The target is archaeal ribonuclease P protein component 1.

Target sequence: MHELTGLRVRVVLATDGGMIGMEGTVMNETRETLVIEDGHERIVPKRGTTFEFTLDDGSTSVLEGDAIAYRPEDRIKRAGDHRRRSRG

Starting nanobody, numbered sequentially along the chain: QVQLQESGGGLVQSGGSLRLSCAASRNLSSIDATGWYRQAPGNQRELVASIDNGDNIFYVDSVKGRFTISRDIAENTVYLQMNSLNPEDTAVYYCKGLVKSGSDYYEYWGKGTQVTVSS

A model of the two together, with the target as the first chain:
């Protein structure tokens, strides 16, 4: 069961250009994507994307797409080989 | 490899303004998106504002109307103009850059700059 289905969602940071500000309702979720509807279905990758979800009480929650992927399958893409963190 | 350096923090009175800068070591057009985050003592780091290469912008509700994110390609710098500051804005501010590389992506963080808002 996908806990995110039915929630309002907005893209708030993404590596794919033009995606910030995209919003809609989560219609489906795979290991790697959210399917978001706002008149048309759009397939949005979880990796490299940060989402703002609107919860039932009207509050919002900001989650990185990597944190909502299924970790074993997401880990098959190998921790560290696709992401670098530098604090200078 | 990308290096990011924040500047512009400091001490300011409530109601005041500051402009933060995030200077990138490489062409800003090659950085796909930049986010400003902040972390107050005892809290988790939270996104404040973001901008991408298409100039699409997001602000969290607590800063809308007070903060403006922008970028200057010629200077390789992303700015955060902070107006009407209040003590709840006190935090270390960090910039994060995202760079897509094939099917992968990389995150780069600056060292942070302290913003302190006195009552």
């Amino acid at each position: 069961m996908h806990e995110l289905t039915g929630l309002r969602v907005r893209v708030v940071l993404a590596t794919d250009g033009g995606m910030i500000g995209m919003e809609g309702t989560v219609m489906n979720e795979t290991r790697e994507t959210l399917v978001i509807e706002d008149g048309h279905e759009r397939i949005v990758p979880k990796r490299g994307t940060t989402f703002e979800f609107t919860l039932d009480d009207g509050s919002t929650s900001v989650l990185e797409g990597d944190a909502i992927a299924y970790r074993p399958e997401d880990r098959i893409k190998r921790a560290g080989d696709h992401r670098r963190r530098s604090r200078g | 490899q990308v290096q990011l350096q924040e500047s512009g923090g400091g001490l300011v009175q409530s109601g005041g303004s500051l402009r933060l800068s995030c200077a990138a070591s490489r062409n800003l057009s090659s950085i796909d998106a930049t986010g400003w985050y902040r972390q107050a003592p005892g809290n988790q780091r939270e996104l404040v504002a973001s901008i991408d290469n298409g100039d699409n912008i997001f602000y969290v509700d607590s800063v809308k109307g007070r903060f403006t994110i922008s970028r200057d390609i010629a200077e390789n710098t992303v700015y955060l103009q902070m107006n009407s500051l209040n003590p709840e804005d006190t935090a270390v501010y960090y910039c994060k850059g995202l760079v897509k590389s094939g099917s992968d992506y990389y995150e780069y963080w600056g060292k942070g700059t302290q913003v302190t808002v006195s009552s």

Everything said here about structures and binding comes from computational prediction, not from measurement.

The first design carries S103D, and its predicted binding is essentially unchanged. In the binder's CDR3, S103 only grazes target R47, and the aspartate just as lightly grazes target S86. A negative charge might seem useful near arginine, but no salt bridge forms. The starting sequence remains the baseline.

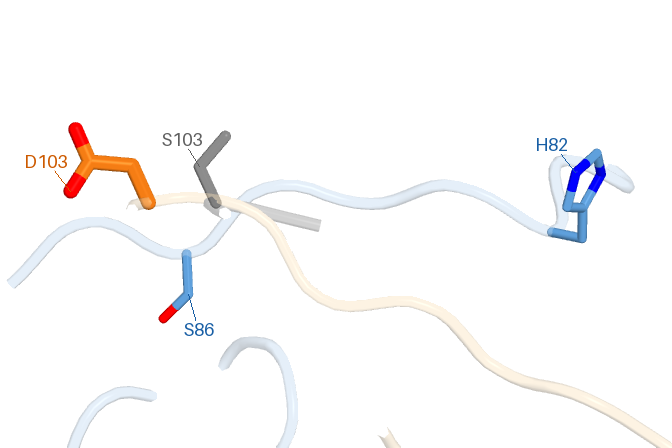
S103D beside target H82 and S86, with the old side chain in gray, the new one in orange and target residues in blue. These views use one predicted model apiece and draw its polar contacts as dashes; the text counts only contacts that most of the models share.

N56Y+D104H+E107Q is predicted to bind far more weakly, and no reliable pose emerges. In the baseline, N56 of CDR2 rests against target I20, while in CDR3, D104 brushes target R47 and E107 lies near the similarly charged target E64. The design adds bulk beside I20 and removes acidic side chains facing a basic part of the target. Either could hurt, but their effects can't be separated here.

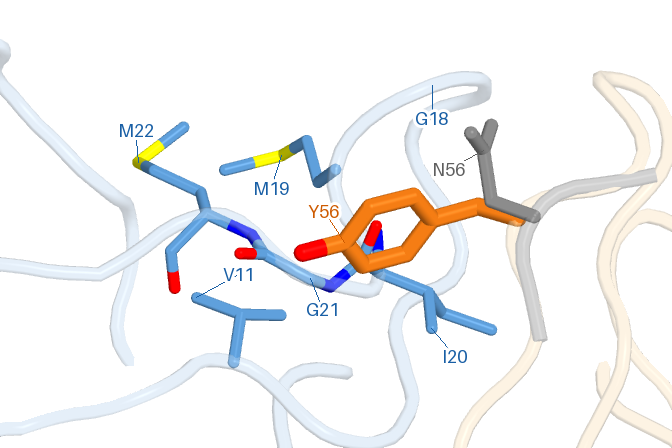
N56Y overlaid on the earlier pose, near target G18, M19, I20 and G21.

With F58V, predicted binding is weaker. The CDR2 phenylalanine lies across target R10, V12 and E52. Valine keeps V12 and picks up target I20, but loses R10 and E52. The backbone of binder Y59 gains a hydrogen bond to R10, and binder K64 is no longer close to that like charge, yet these gains don't compensate. A broad ring probably covers this stretch of strand better than a short, branched side chain.

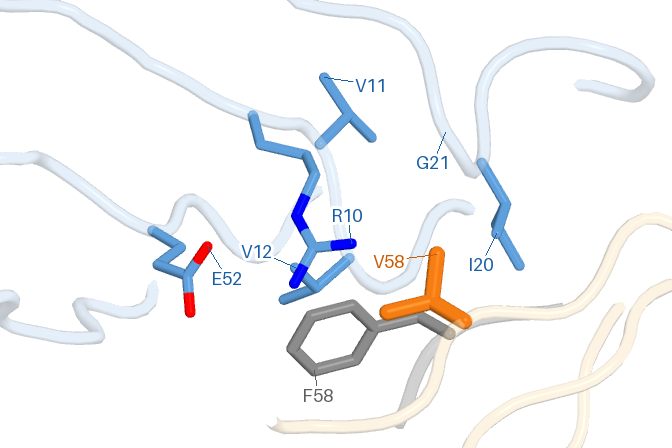
F58V with target R10, V12, I20 and E52.

S50I+F58W+Y108E is far inferior by the score and has no dependable pose. Binder S50, in CDR2, hydrogen-bonds to the backbone of target V12, which isoleucine's side chain cannot do. The design also enlarges the ring at 58 and puts a charge on CDR3 position 108, where tyrosine skims target R84 and S86. Losing the serine's bond is a plausible cause, though no replacement is isolated.

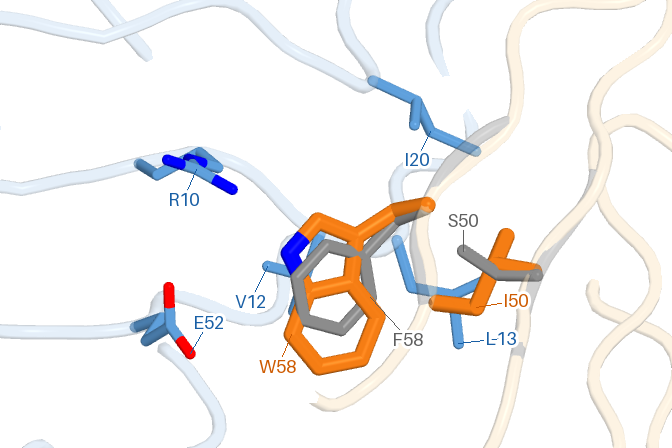
F58W and S50I overlaid on the earlier pose, near target R10, V12, L13 and E52.

N56R+Y105Q+Y106A is predicted to diminish binding greatly. Binder R56 stays on target I20 and adds a hydrogen bond to the backbone of target G17. In CDR3, Y105 lies against target T15, R47, G48 and D66 and hydrogen-bonds to D66. Glutamine bonds to T15 and the R47 backbone instead, giving up G48 and D66. Alanine at 106 loses the tyrosine's contact with target H82 and R84.

The pose shifts, bringing binder Y37 into a hydrogen bond with target E64 and binder D61 close to the like charge of target E52. The new polar bonds apparently cannot make up for the lost aromatic surface and the altered fit.

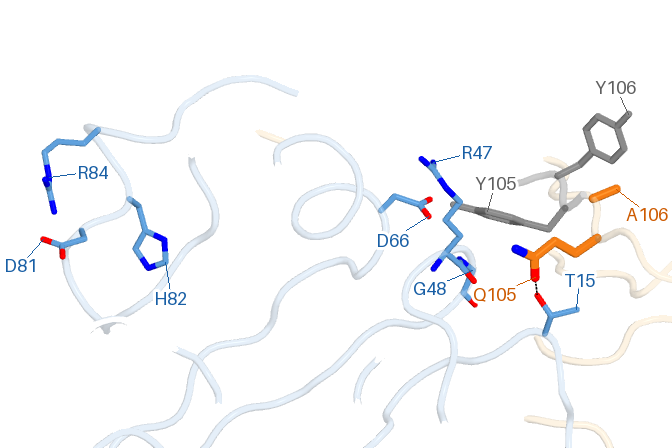
Y105Q and Y106A with target T15, R47, G48, D66, H82 and R84.

For F58L+L98H+Y108L, predicted binding is much weaker, and the placement is uncertain. Binder L98, in CDR3, sits on target L13, A14 and T15, a largely nonpolar patch that may suit a polar histidine poorly. Position 58 also loses its ring, as it does with valine, and 108 loses a lightly engaged tyrosine. The blame could be shared.

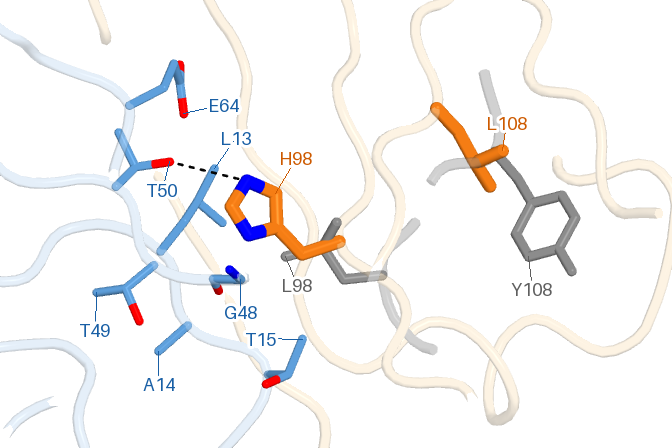
L98H and Y108L near target L13, A14, T15 and E64.

E107Q on its own is predicted to bind more weakly. The binder's glutamate sits near target E64, so neutralizing it looks like an easy way to relieve repulsion. The glutamine, however, makes only glancing contact with target R84 and R85. The contacts don't explain the loss well, though a negative charge may be worth more beside the target's arginine-rich tail than it costs beside E64.

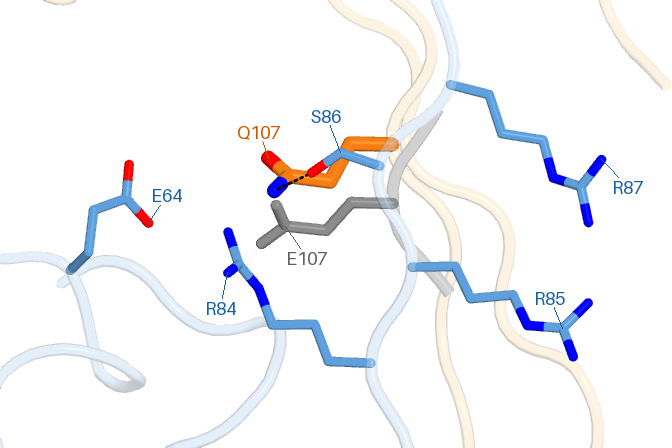
E107Q with target E64, R84, R85, S86 and R87.

G54V is predicted to boost binding. The CDR2 glycine has no lasting contact with the target, whereas valine settles against target G17. Because G17 has no side chain, its backbone is exposed, and a compact nonpolar group can probably cover it without disturbing the neighbors. This design becomes the baseline. In its model, binder N56 also hydrogen-bonds to the backbone of target G18, and binder Y106 and Y108 rest on target R85 and R87, respectively.

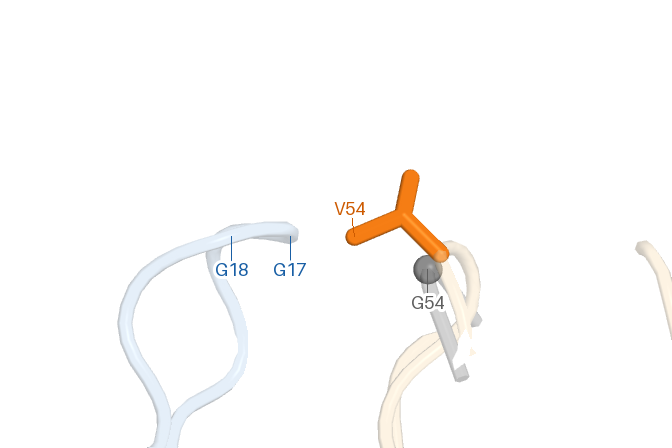
G54V beside target G17 and G18.

G35D+N56Y+I57M scores as far inferior to the new baseline, with no trustworthy pose. Binder G35, in CDR1, just reaches target L13, so aspartate would put a charge next to a hydrophobic side chain. Tyrosine at 56 removes the amide that bonds to the target G18 backbone, and I57 in CDR2 has only marginal contact with target I20. N56Y has now appeared in two large losses, both with other replacements.

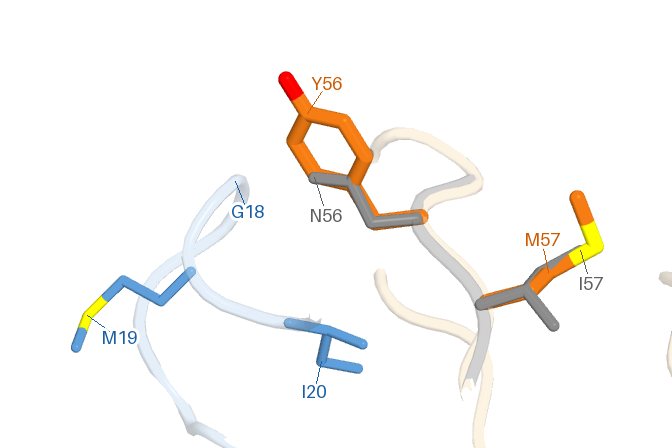
N56Y and I57M overlaid on the earlier pose, near target G18, M19 and I20.

S50Y+V54I+F58W is predicted to bind much more weakly and finds no convincing pose. All three replacements enlarge CDR2 side chains, at positions facing target V12, target G17 and the target's R10/V12/E52 patch, respectively. As in the S50I design, the small serine that reaches the V12 backbone is gone, and crowding there seems plausible. Both designs also contain F58W, so they alone cannot tell the two positions apart.

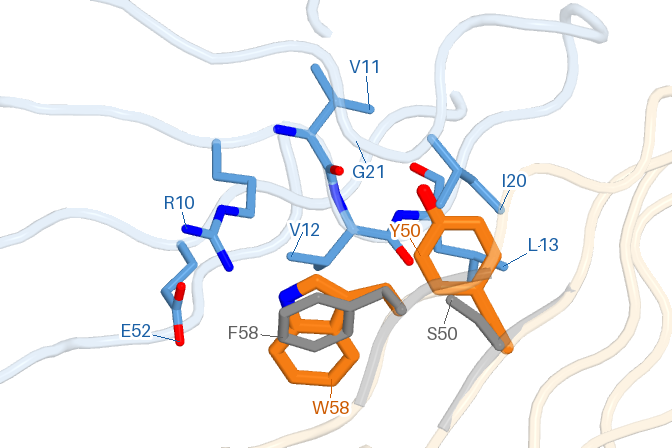
F58W and S50Y overlaid on the earlier pose, near target R10, V12, L13, I20 and E52.

S101R leaves predicted binding about where it is. Neither serine nor arginine at this CDR3 position keeps any contact with the target, so the extra length and charge seem to have nothing to work on. The baseline keeps its serine.

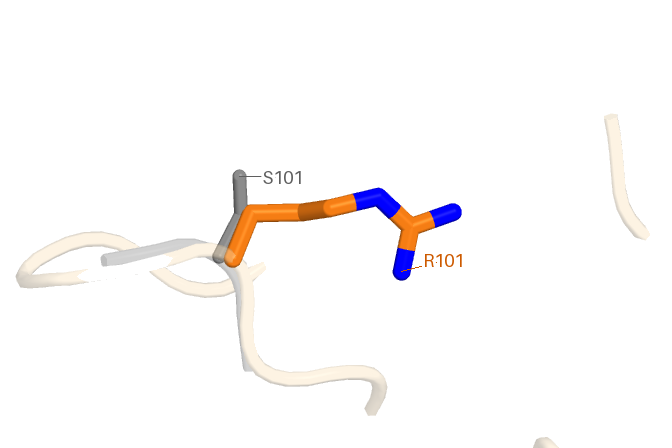
S101R, with no target residue near enough to be drawn.

With D52N+V54F+Y106N, predicted binding is far weaker and the pose is unresolved. Binder D52, in CDR2, hydrogen-bonds to the backbone of target G18 and leans on target I20. Asparagine is similar in shape, but its neutral amide is generally a poorer hydrogen-bond acceptor than a carboxylate. Phenylalanine may be too large for the spot on target G17, and position 106 loses the ring lying on target R85. Any of these could contribute.

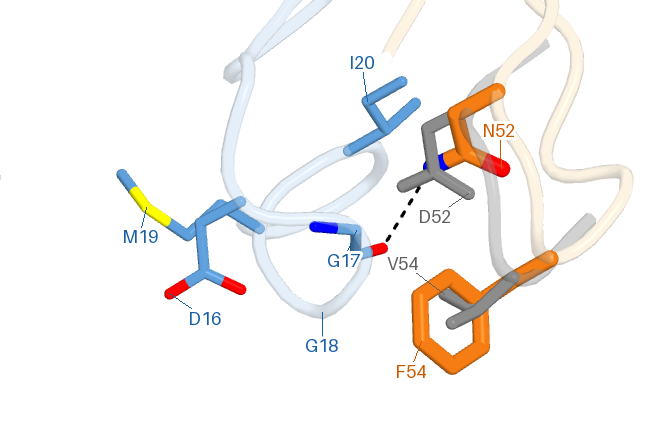
D52N and V54F with target D16, G17, G18, M19 and I20.

D52Y+N56Y+F58Y is predicted to diminish binding sharply. Binder Y52 trades the backbone bond at target G18 for one at G17 and lies against target G17 and I20. Y56 keeps I20 but loses its own bond to G18. Y58 retains the phenylalanine's partners, adds target V62 and hydrogen-bonds to target E52.

Locally that looks productive, but the pose shifts. Binder Y37 engages target E64 and binder L47 moves from target V12 to V62, while binder D32 leaves target T15 and binder K100 loses its salt bridge to target D16. The added bulk may be pulling the nanobody out of register with the target's T15–G18 loop.

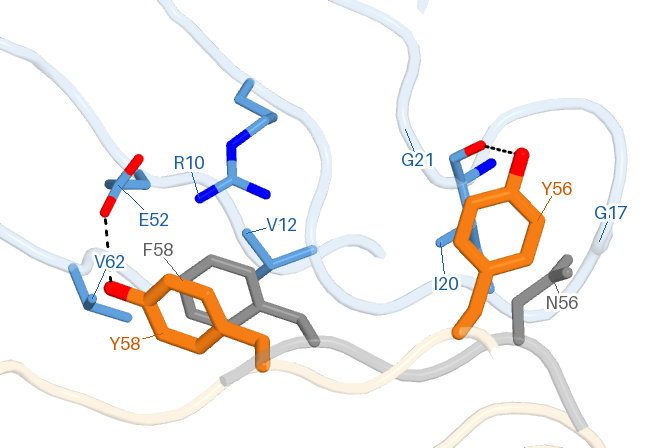
F58Y and N56Y with target R10, V12, G17, I20, E52 and V62.

G35S+I57V+Y108N is far inferior by the score. Binder S35 presses on target L13 where glycine hardly reaches it, V57 grazes target I20 much as isoleucine does, and N108 loses the tyrosine's contact with target R87. These modest changes don't readily account for so large a drop. Tight space at 35 and the loss of a ring against arginine are both candidates.

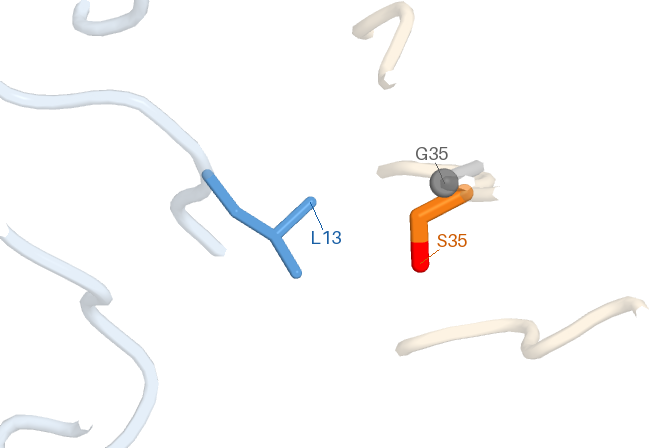
G35S beside target L13.

Y106F makes no appreciable difference to predicted binding. The binder's tyrosine lies on target R85, and phenylalanine lies on the neighboring S86. The hydroxyl therefore seems dispensable when the ring remains, and the baseline keeps Y106.

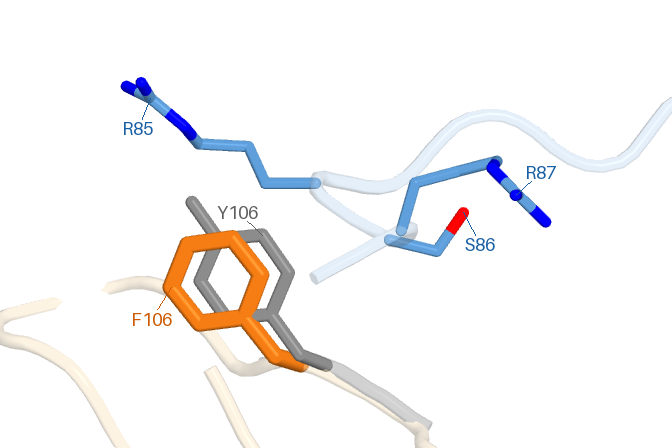
Y106F with target R85, S86 and R87.

A33K+T34V+V54F is predicted to bind far more weakly, and the model cannot place it with confidence. In CDR1, A33 lightly touches target L13 and A14, and T34 grazes L13. A long, charged lysine could be hard to accommodate against that nonpolar surface, while valine removes the threonine's hydroxyl. V54F, facing target G17, again belongs to a large loss without being tested alone.

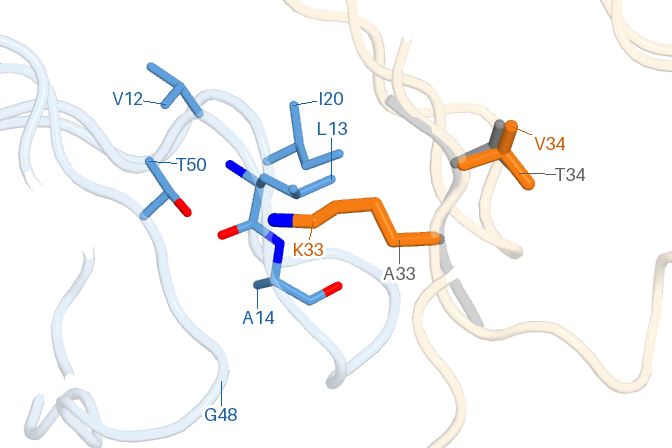
A33K and T34V overlaid on the earlier pose, near target V12, L13 and A14.

For K96V, predicted binding is weaker. The CDR3 lysine forms a salt bridge with target E64, whereas valine makes no stable contact. Binder Y37 comes to rest on target L13, but binder K100 loses its contact with target T15. The salt bridge is the likeliest reason to prefer lysine, particularly as it may offset the repulsion between target E64 and binder E107.

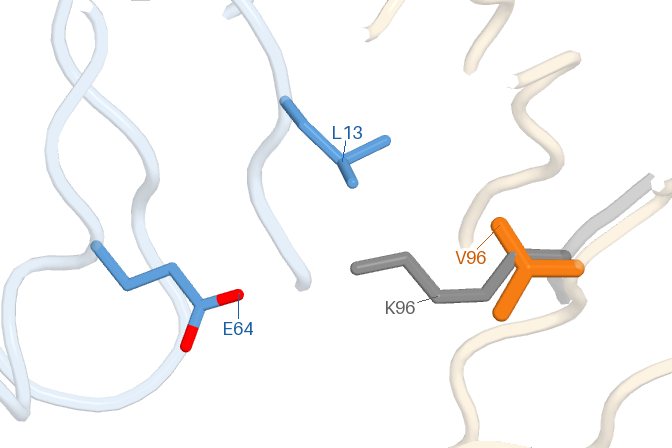
K96V with target L13 and E64.

D32N+I57T+F58W is predicted to bind more tightly. In CDR1, N32 keeps the aspartate's contact with target T15 and adds a hydrogen bond to its backbone. An amide can donate such a bond, which a carboxylate cannot. Binder T57 stays at the fringe of target I20, and W58 covers target V12 and E52 but no longer R10.

The new bond is an attractive explanation, but the credit belongs to the combination, which becomes the baseline. Tryptophan evidently can fit at 58, which shifts suspicion for the earlier F58W losses toward their other replacements, notably those at binder S50.

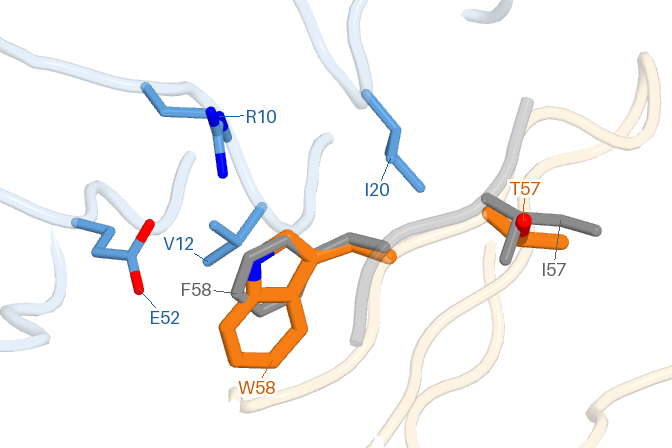
F58W and I57T with target R10, V12, I20 and E52.

G35F is predicted to diminish binding severely. The binder's glycine sits at the edge of target L13, whereas phenylalanine ends up against target E64 in a different pose. There is probably no room for the ring in the original arrangement. The designs containing aspartate or serine here also fare badly, consistent with a position best left without a side chain. The baseline keeps G35.

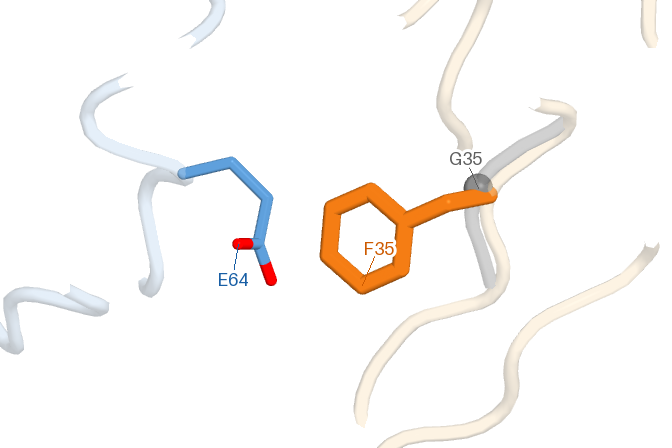
G35F beside target E64, with the old binder overlaid on the new pose.

The best design overall is D32N+G54V+I57T+F58W relative to the starting nanobody. It is predicted to bind far more tightly than the start, and its interface is modelled with confidence.

Final sequence: QVQLQESGGGLVQSGGSLRLSCAASRNLSSINATGWYRQAPGNQRELVASIDNVDNTWYVDSVKGRFTISRDIAENTVYLQMNSLNPEDTAVYYCKGLVKSGSDYYEYWGKGTQVTVSS

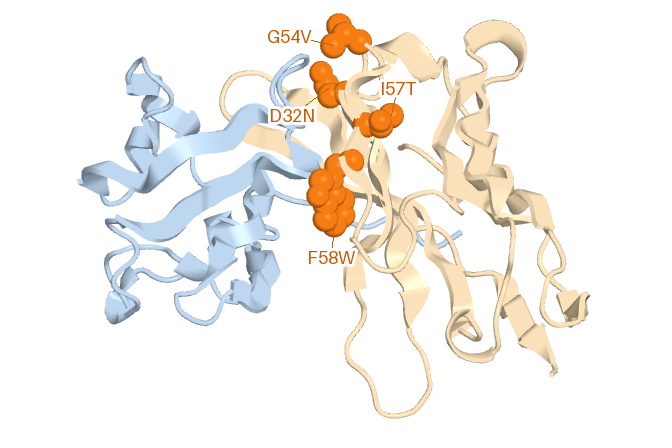
The final complex, with the target in pale blue, the binder in pale orange and the side chains that differ from the start as orange spheres.

The predictions favor a binder that follows the target's strand and loop from V12 to I20 closely, with small polar side chains reaching its backbone. Binder N32 bonds to T15, S50 to V12 and D52 to G18. Around these, they favor a compact valine at 54 on target G17, asparagine at 56 on target I20, a large aromatic at 58 over target V12 and E52, and leucine at 98 on target L13 and T15.

In CDR3, the favored arrangement pairs K96 with target E64 and K100 with target D16, while Y105 lies on target T15, R47 and G48 and bonds to D66. The target's basic tail is held too. In the final model, binder D104 hydrogen-bonds to H82, the backbones of Y105 and E107 pair with those of R83 and R85, and framework W109 rests on R87. Binder positions 101 and 103 tolerate the replacements tried, and 106 accepts phenylalanine.

The clearest things to avoid are bulk at binder position 35, a small side chain at 58, and removal of the charge at 96 or 107, even though E107 sits near a like charge. Larger residues at 50, 52 and 56, anything bigger than valine at 54, and loss of the rings at 105, 106 and 108 also look unfavorable, but that evidence comes only from combined replacements. Extra contacts appear to be worth little in these predictions when they come at the cost of the established pose.